# Fitting a nanobody to a YafO family toxin

This site poses a problem of mixed chemistry. A helix carrying both acidic and basic side chains lies among loops that offer backbone hydrogen-bonding groups and aromatic rings. A binder has to cover the nonpolar patches while replacing the water it strips from the polar ones. The target is a type II toxin-antitoxin system YafO family toxin from Stutzerimonas, and the binder is a 119-residue nanobody.

Target sequence: MPAVVISRSLRAALTDEPAKDLAAEFRDYKSGALSFGGTFGRDKRFSWPSEAVSHELWHVHLEDEAAIPTWDRLTANFHLRNYTQDNYTSDTMLVYGRLWAAYKAPFLLHSILSPNGHAMMEDGTGMRALAYEYCAEVDAYRREMPGGGWILVE

Starting nanobody: EVQLQESGGGLVQAGGSLRLSCAASGRTLSFYPMGWFRQAPGKEREFVAEIGRRGLSAYYADSVKGRFTISRDNAKNTVYLQMNSLKPEDTAVYYCAAFVPQGPGADYWGQGTQVTVSS

Predicted structure:
């Protein structure tokens, strides 16, 4: 199962314990131990700008305060089993990618787009800067190796 | 993984009430939608009630609507089924379940608790 690494910028934004919790939940979500509809909802690769696409960045919607009633209702109706992950939308997104181009490569959780995640994704200048910061984080991780002060959950 | 244990079953007269509890260990229930199911001898397991992971929405089988109430207390890692106006037809083994709605993981089930309603 791939490890999950928290970027330095995300760690600074969340502080250590919330960051570790998010990484553990994300690992469990990607492994299938936890399904979507809890913390994580709609999960898509960026289709633009080109910098986010070329670095294979993804965004997954997070259950924010506004999303709670809808997501709770969708999960409470499991006897129909007729809902899809794409219906779990919010205006708070976690941006992430893999540390290198391989299926088993560790994930790097980079940043949270909040509270206006959709508007932030439409800001081309902001998204290009975010993609460059992501690359710098990947490079820093590769130089410093795991355990060099990085939050990593296996 | 989640381990579920039901309790609170027993023998009760028709018209009476019981409250079932489902305690979890291993992982917090706040991650899971929860449900109650029941199975009478010689019959298939049937849906009774379900509740979203935060306890804001609940759904019931028509046969129990208005008589049964599902609730959860995530701080106590427990789900409840309050059963009022019990009928002999409610006699069954009651199971709680924690669901992984669309993942490759398996749903988690308890071992069950017997409810018997005498006429």
């Amino acid at each position: 199962m791939p490890a999950v690494v928290i970027s330095r910028s995300l760690r600074a934004a969340l502080t250590d314990e919330p960051a570790k919790d998010l990484a553990a939940e994300f690992r469990d979500y990607k492994s299938g131990a936890l399904s979507f509809g809890g913390t994580f909802g709609r999960d898509k690769r960026f289709s633009w700008p080109s910098e986010a696409v070329s670095h294979e960045l993804w965004h997954v919607h997070l259950e924010d305060e506004a999303a709670i009633p809808t997501w709770d209702r969708l999960t409470a109706n499991f006897h129909l089993r007729n809902y899809t992950q794409d219906n779990y939308t919010s205006d708070t997104m976690l941006v992430y990618g893999r540390l290198w181009a391989a299926y088993k490569a560790p994930f790097l959780l980079h940043s949270i787009l909040s509270p206006n995640g959709h508007a932030m994704m439409e800001d081309g200048t902001g998204m290009r800067a975010l993609a460059y910061e992501y690359c710098a984080e990947v490079d820093a991780y590769r130089r410093e190796m795991p355990g060099g002060g990085w939050i990593l959950v296996e | 993984e989640v381990q579920l244990q039901e309790s609170g079953g027993g023998l009760v007269q028709a018209g009476g009430s019981l409250r079932l509890s489902c305690a979890a260990s291993g992982r917090t229930l706040s991650f899971y939608p929860m449900g109650w199911f029941r199975q009478a001898p010689g019959k298939e397991r049937e849906f009774v009630a379900e509740i979203g992971r935060r306890g804001l929405s609940a759904y019931y089988a028509d046969s129990v609507k208005g008589r049964f109430t599902i609730s959860r207390d995530n701080a106590k890692n427990t789900v409840y089924l309050q059963m009022n106006s019990l009928k002999p037809e409610d006699t069954a083994v009651y199971y709680c379940a924690a669901f992984v709605p669309q993942g490759p993981g398996a749903d988690y089930w308890g071992q069950g608790t017997q409810v018997t309603v005498s006429s």

All structures and outcomes here are model predictions, and experiments might show something different. Numbering runs sequentially along each chain rather than following an antibody scheme. Every edit is in the nanobody, and each candidate is compared with its parent, the best design so far.

## V100Y and Q102R

These CDR3 edits introduce an aromatic ring and a positive charge. The starting nanobody has no reliable placement on the target, so neither old residue has assignable contacts. Predicted affinity is compromised. The candidate's placement is also uncertain, leaving no structural explanation, and the parent stays.

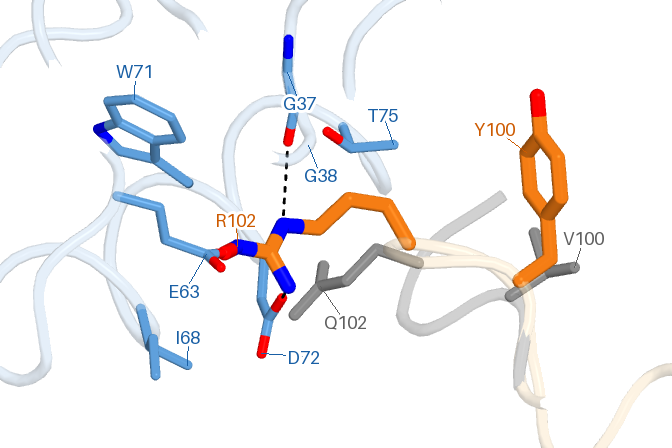
V100Y and Q102R near target E63, I68, W71 and D72, with old side chains gray, new ones orange and target residues blue. In every panel, a dashed line is a polar contact in that particular model; the text follows the consensus of the predictions, so the two can differ.

## R54G and Q102D

CDR2 loses an arginine and CDR3 gains an acid, again at positions with no known partners. After these edits, the binder is predicted to bind more loosely. It still finds no convincing pose, so the cost cannot be traced to a contact, and both edits are dropped.

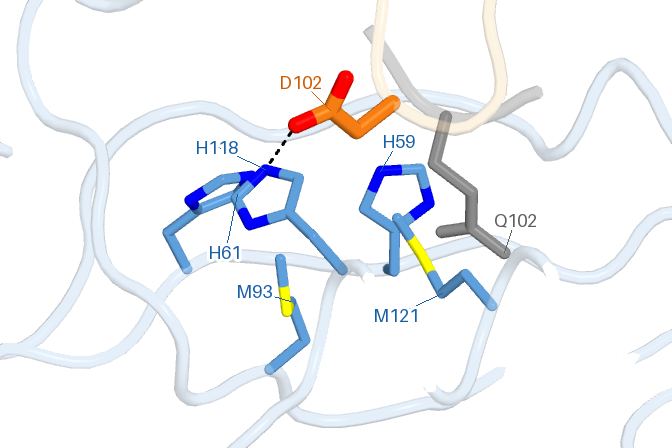
Q102D with target H59, H61, M93, H118 and M121.

## V100Y and G103Q

The tyrosine returns, now paired with glutamine in place of a CDR3 glycine, in the same unplaced parent. This variant is predicted to bind more tightly and becomes the parent.

A credible pose now emerges. Y100 lies against target L34 and S35 and hydrogen-bonds to the backbone of target G32, while Q103 makes no lasting contact. Tyrosine plausibly suits this loop by offering both a flat surface and a hydroxyl, although Q103 may help by restricting CDR3.

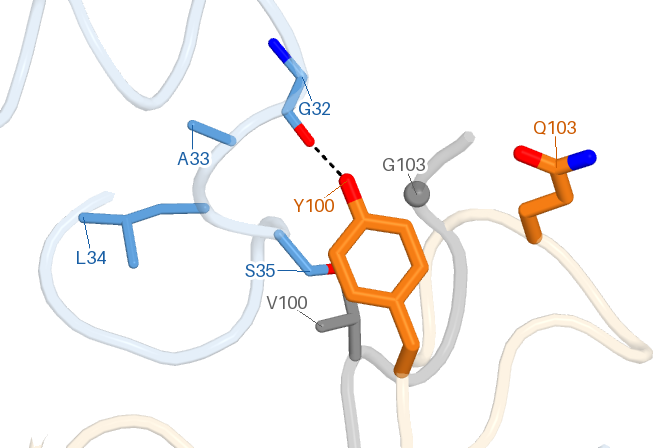
V100Y and G103Q with target G32, A33, L34 and S35.

## R53P

In CDR2, R53 forms a salt bridge with target E63, rests on target G38 and hydrogen-bonds to its backbone. Its own backbone bonds to target D72. With proline here, modelled binding deteriorates and the pose becomes uncertain. Proline has neither the charge nor a backbone NH, which may be too much to give up in this setting. The parent keeps R53.

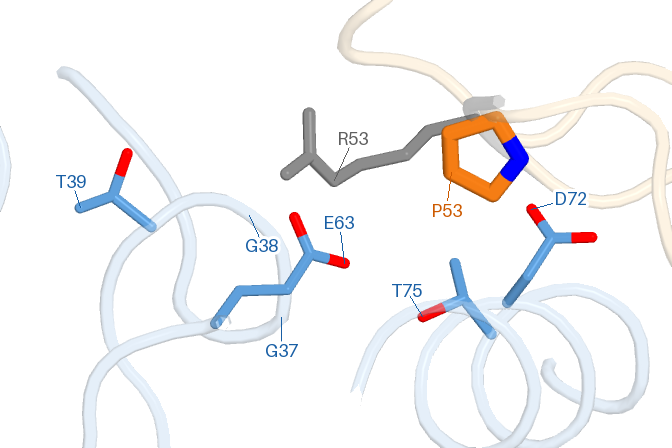
R53P with target G37, G38, E63, D72 and T75.

## R54F and L56Y

Both CDR2 edits introduce rings. R54 packs against target E63 and I68 and pairs with the E63 charge, L56 leans on target D72, and both bond to D72 through their backbones. Expected affinity falls, and no dependable pose remains. Losing a cation beside two target acids is a plausible cause, though crowding could contribute. Neither edit is kept.

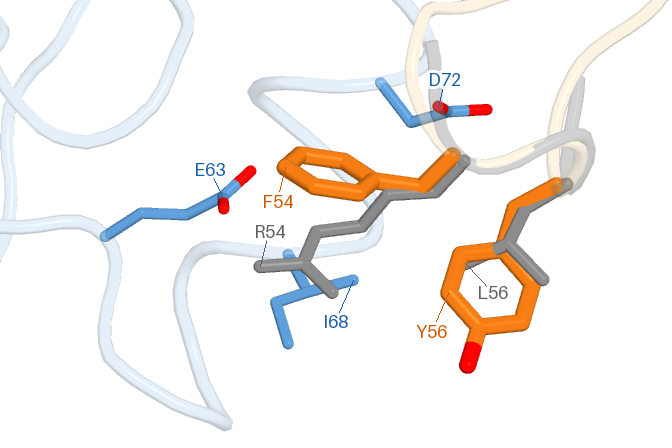
R54F and L56Y with target E63, I68 and D72.

## P33G and R53P

P33 in CDR1, which packs on target T75, becomes glycine. Proline again replaces R53, with its links to target G38, E63 and D72. After this pair, the binder is expected to bind tighter, and both edits go forward.

P53 now packs against target D72 and T75, while G33 only grazes T75. Elsewhere, binder R27 loses its contacts with target D28 and L34, and binder E50 its bond to the target F78 backbone. Since R53P alone is unfavorable, P33G makes the difference here, perhaps by giving the new proline room to settle on the helix.

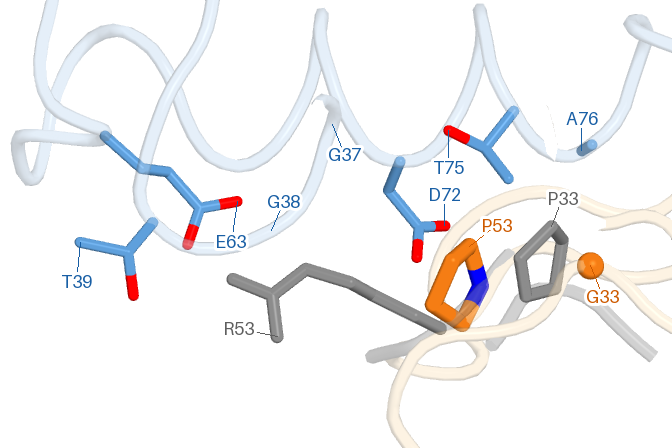
P33G and R53P with target G38, E63, D72, T75 and A76.

## F31M and L56I

F31 in CDR1 rests on target L34, and L56 contacts target D72 by packing and a backbone bond. The variant is predicted to bind about as tightly as the parent, which stays. I56 reproduces the leucine's contacts, and M31 just brushes target L34 and G38. Apparently the ring at 31 is dispensable and either aliphatic isomer serves at 56.

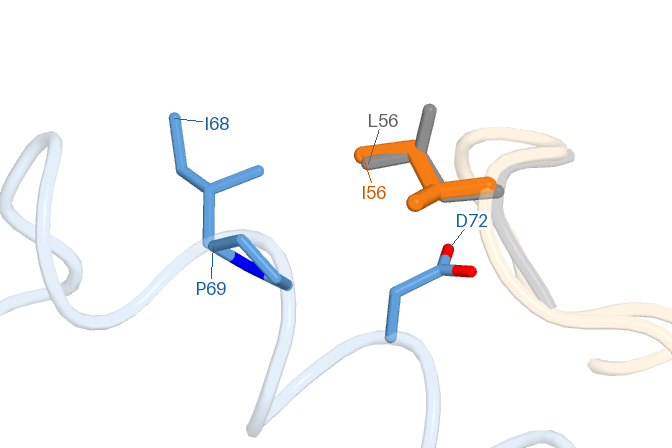
L56I with target I68, P69 and D72.

## L56S and Q102R

Serine shortens the side chain lying on target D72. Arginine replaces Q102, which packs against target S35 and F36 and bonds to S35 through its backbone. Computed binding deteriorates sharply, the pose is no longer trustworthy, and the candidate is discarded. Serine offers less packing surface and arginine may fit the target loop poorly, but their effects cannot be separated.

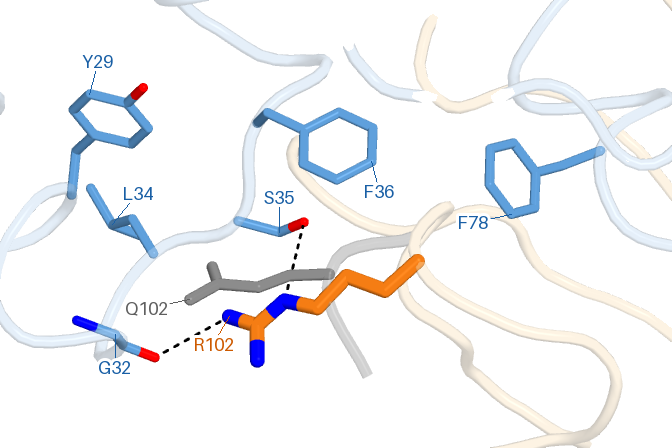
Q102R with target L34, S35, F36 and F78.

## G52S

G52 in CDR2 makes only glancing contact with target D72 and A76. With serine, predicted affinity is severely compromised and the nanobody has no settled placement. This single edit shows that a residue with little contact can still matter greatly. Glycine probably permits a close approach to the helix, or a backbone conformation that serine disfavors, and it stays.

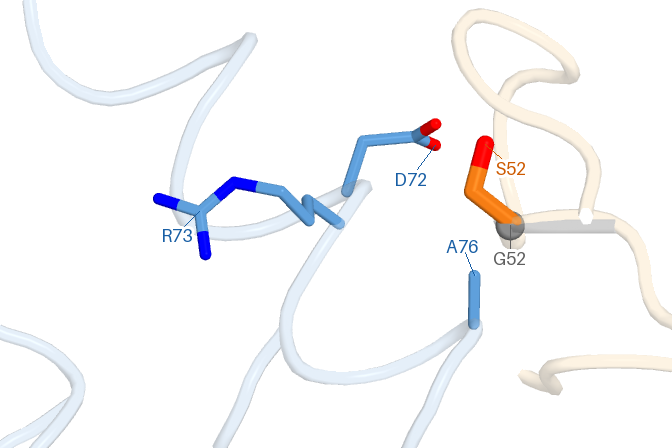
G52S with target D72, R73 and A76.

## P53T, R54K and Y100F

P53 packs on target D72 and T75, and R54 contacts target E63, I68 and D72. Y100 covers target L34 and S35, now bonding to the backbone of target A33 and S35. After these edits, the binder is predicted to bind far more loosely, and they are dropped.

No reliable pose survives. Two edits look conservative, yet lysine lacks arginine's broad hydrogen-bonding head and phenylalanine lacks the hydroxyl. Either loss, or that of the rigid proline, could be responsible.

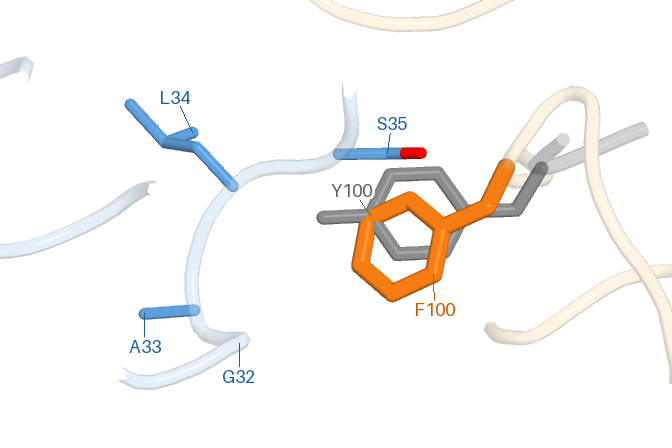
Y100F with target G32, A33, L34 and S35.

## R27N, L56F and A106L

R27 in CDR1 skims target A33, L56 sits on target D72, and A106 in CDR3 has no regular partner. This variant is expected to bind less tightly, so the parent stands.

F56 keeps the D72 contacts and reaches target I68, L106 grazes target R81, and framework F37 meets target F78, while N27 makes no persistent contact. These contacts do not explain the decline, a reminder that touching more surface need not help.

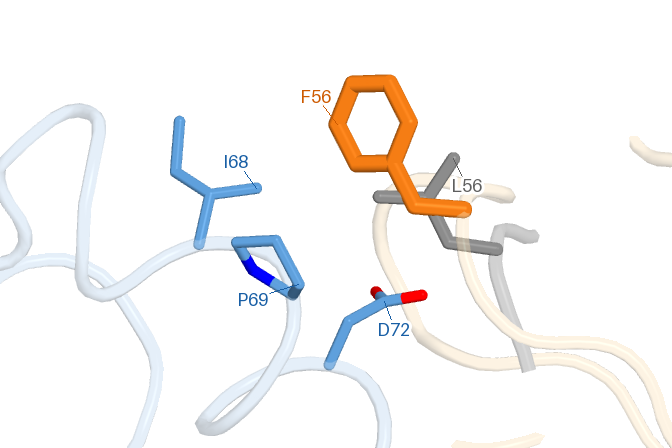
L56F with target I68, P69 and D72.

## P53G and R54I

These edits remove the proline lying on target D72 and T75 and the arginine paired with target E63. Modelled binding deteriorates greatly, with no convincing pose, and neither is retained. A floppier CDR2 and the missing salt bridge are both reasonable suspects.

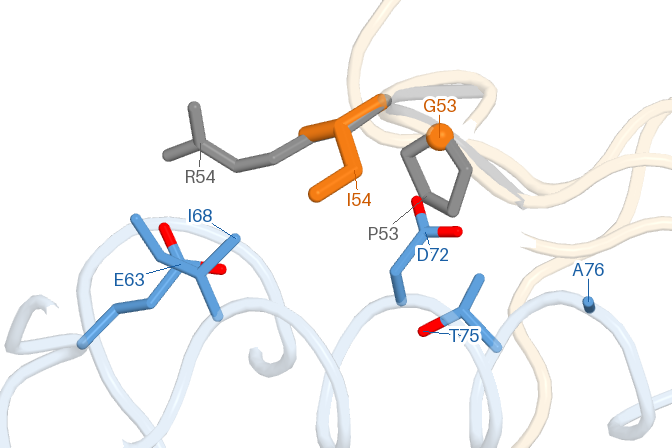
P53G and R54I with target E63, I68, D72 and T75.

## S30G, Y32P and A106G

None of these residues, S30 and Y32 in CDR1 or A106 in CDR3, touches the target consistently. Predicted affinity improves, and this candidate becomes the parent.

G30 lightly brushes target L34, and P32 and G106 make no stable contact. The neighbors change more: binder L29 now packs on target A33 and forms a backbone-to-backbone bond with target S35, while binder F31 leaves target L34. Since glycine and proline alter backbone preferences, a reshaped CDR1 is the likely reason, though no edit is isolated.

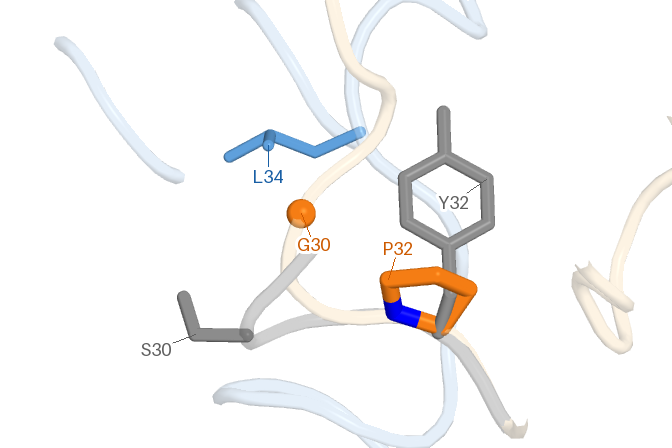
S30G and Y32P with target L34.

## F31L

In this parent, F31 of CDR1 has no persistent target contact. After F31L, the binder is predicted to bind tighter, and the edit is carried forward. Leucine makes no steady contact either, so the interface offers no explanation. It may simply sit better in the altered loop.

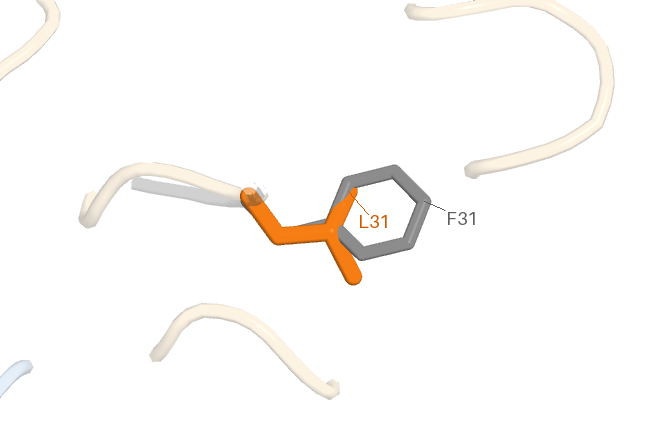
F31L, with no target residue close enough to be drawn.

## P53R and Y100V

Both edits restore starting residues, replacing P53 on target D72 and T75, and Y100 on target S35. The variant is predicted to bind much less tightly and is set aside.

R53 bonds to the target G37 backbone and packs on target G38 and T75, and binder residues 53, 55 and 57 hydrogen-bond to target D72. However, R53 does not regain its salt bridge, V100 scarcely reaches target S35, and binder P101 leaves target T75. The added CDR2 bonds may fail to offset poorer CDR3 packing.

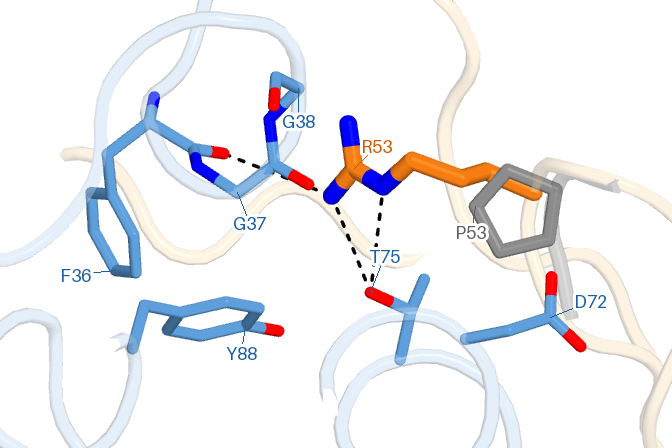
P53R with target G37, G38, D72, T75 and Y88.

## L56I, Y59F and F99H

In CDR2, L56 contacts target D72 and Y59 packs on target A76 and N77. In CDR3, F99 only grazes target T75. Computed binding improves, and all three edits enter the parent.

I56 keeps the D72 contacts, and F59 extends to target R73. H99 packs against target F78 and Y83 and hydrogen-bonds to target R81 and Y83. Binder F37 and E50 also gain contacts with target H79, and binder A97 with target F78. Histidine, both aromatic and polar, seems well matched to this mixed loop, though the credit belongs to the set.

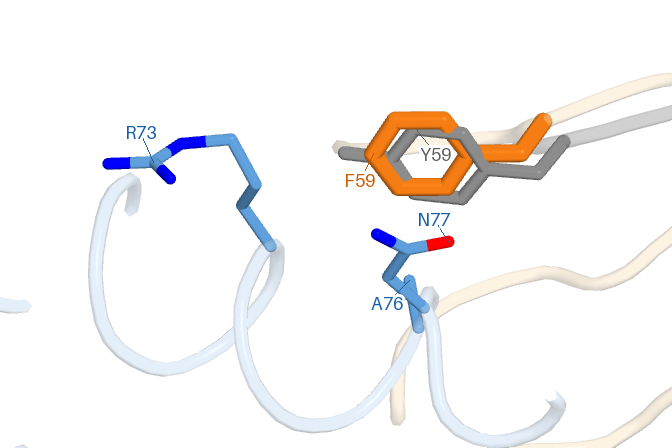
Y59F with target R73, A76 and N77.

## G33S, R54N and F59Y

G33 lightly touches target T75 and F78, R54 contacts target E63, I68 and D72, and F59 lies across target R73, A76 and N77. Expected affinity drops steeply, the pose becomes unreliable, and the parent stays. Earlier parents accommodate Y59, so suspicion falls more on the lost charge at 54 or added bulk at 33.

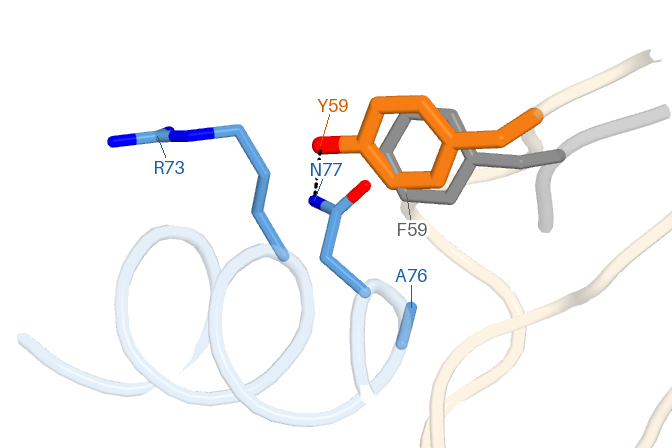
F59Y with target R73, A76 and N77.

## What this target wants from a binder

The best design is the one made by L56I, Y59F and F99H. It has a well-defined modelled interface and is predicted to bind far better than the start.

Final nanobody: EVQLQESGGGLVQAGGSLRLSCAASGRTLGLPGMGWFRQAPGKEREFVAEIGPRGISAFYADSVKGRFTISRDNAKNTVYLQMNSLKPEDTAVYYCAAHYPQQPGGDYWGQGTQVTVSS

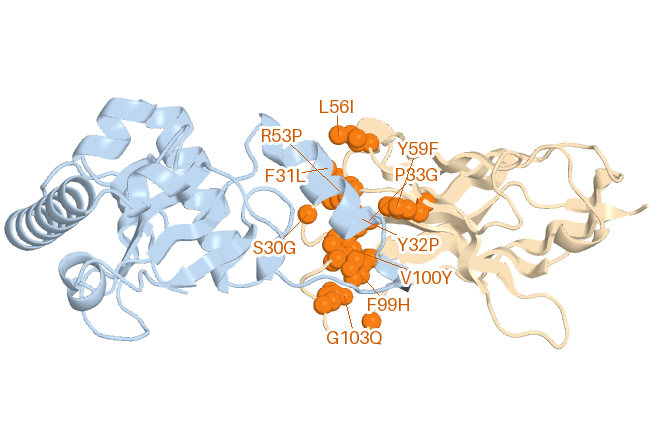
The whole final complex, with the target pale blue, the binder pale orange and side chains that differ from the start as orange spheres.

Along the target helix, the predictions favor a close-fitting CDR2. That means glycine at 52, proline at 53 provided 33 is glycine, and arginine at 54 to pair with target E63. Leucine or isoleucine suits 56, and phenylalanine suits 59. The backbones of binder residues 54, 56 and 57 hydrogen-bond to target D72.

At the target loop around S35, they favor tyrosine at 100 and glutamine at 102, with binder P101 packing on target F36 and T75, and a CDR1 shape that brings binder L29 alongside. Around target F78 to Y83, they favor mixed aromatic and polar chemistry: the binder supplies H99, E50 for hydrogen bonds to target F78 and H79, framework F37 and F47 for packing, and D107 to pair with target R81.

The predictions argue most directly against serine at 52, and against proline at 53 while 33 remains proline. Replacing R54 or Q102, or putting serine or an aromatic ring at 56, is also disfavored, though only ever tested alongside other edits. Residues that barely meet the target deserve equal care, probably because they shape the loops that do.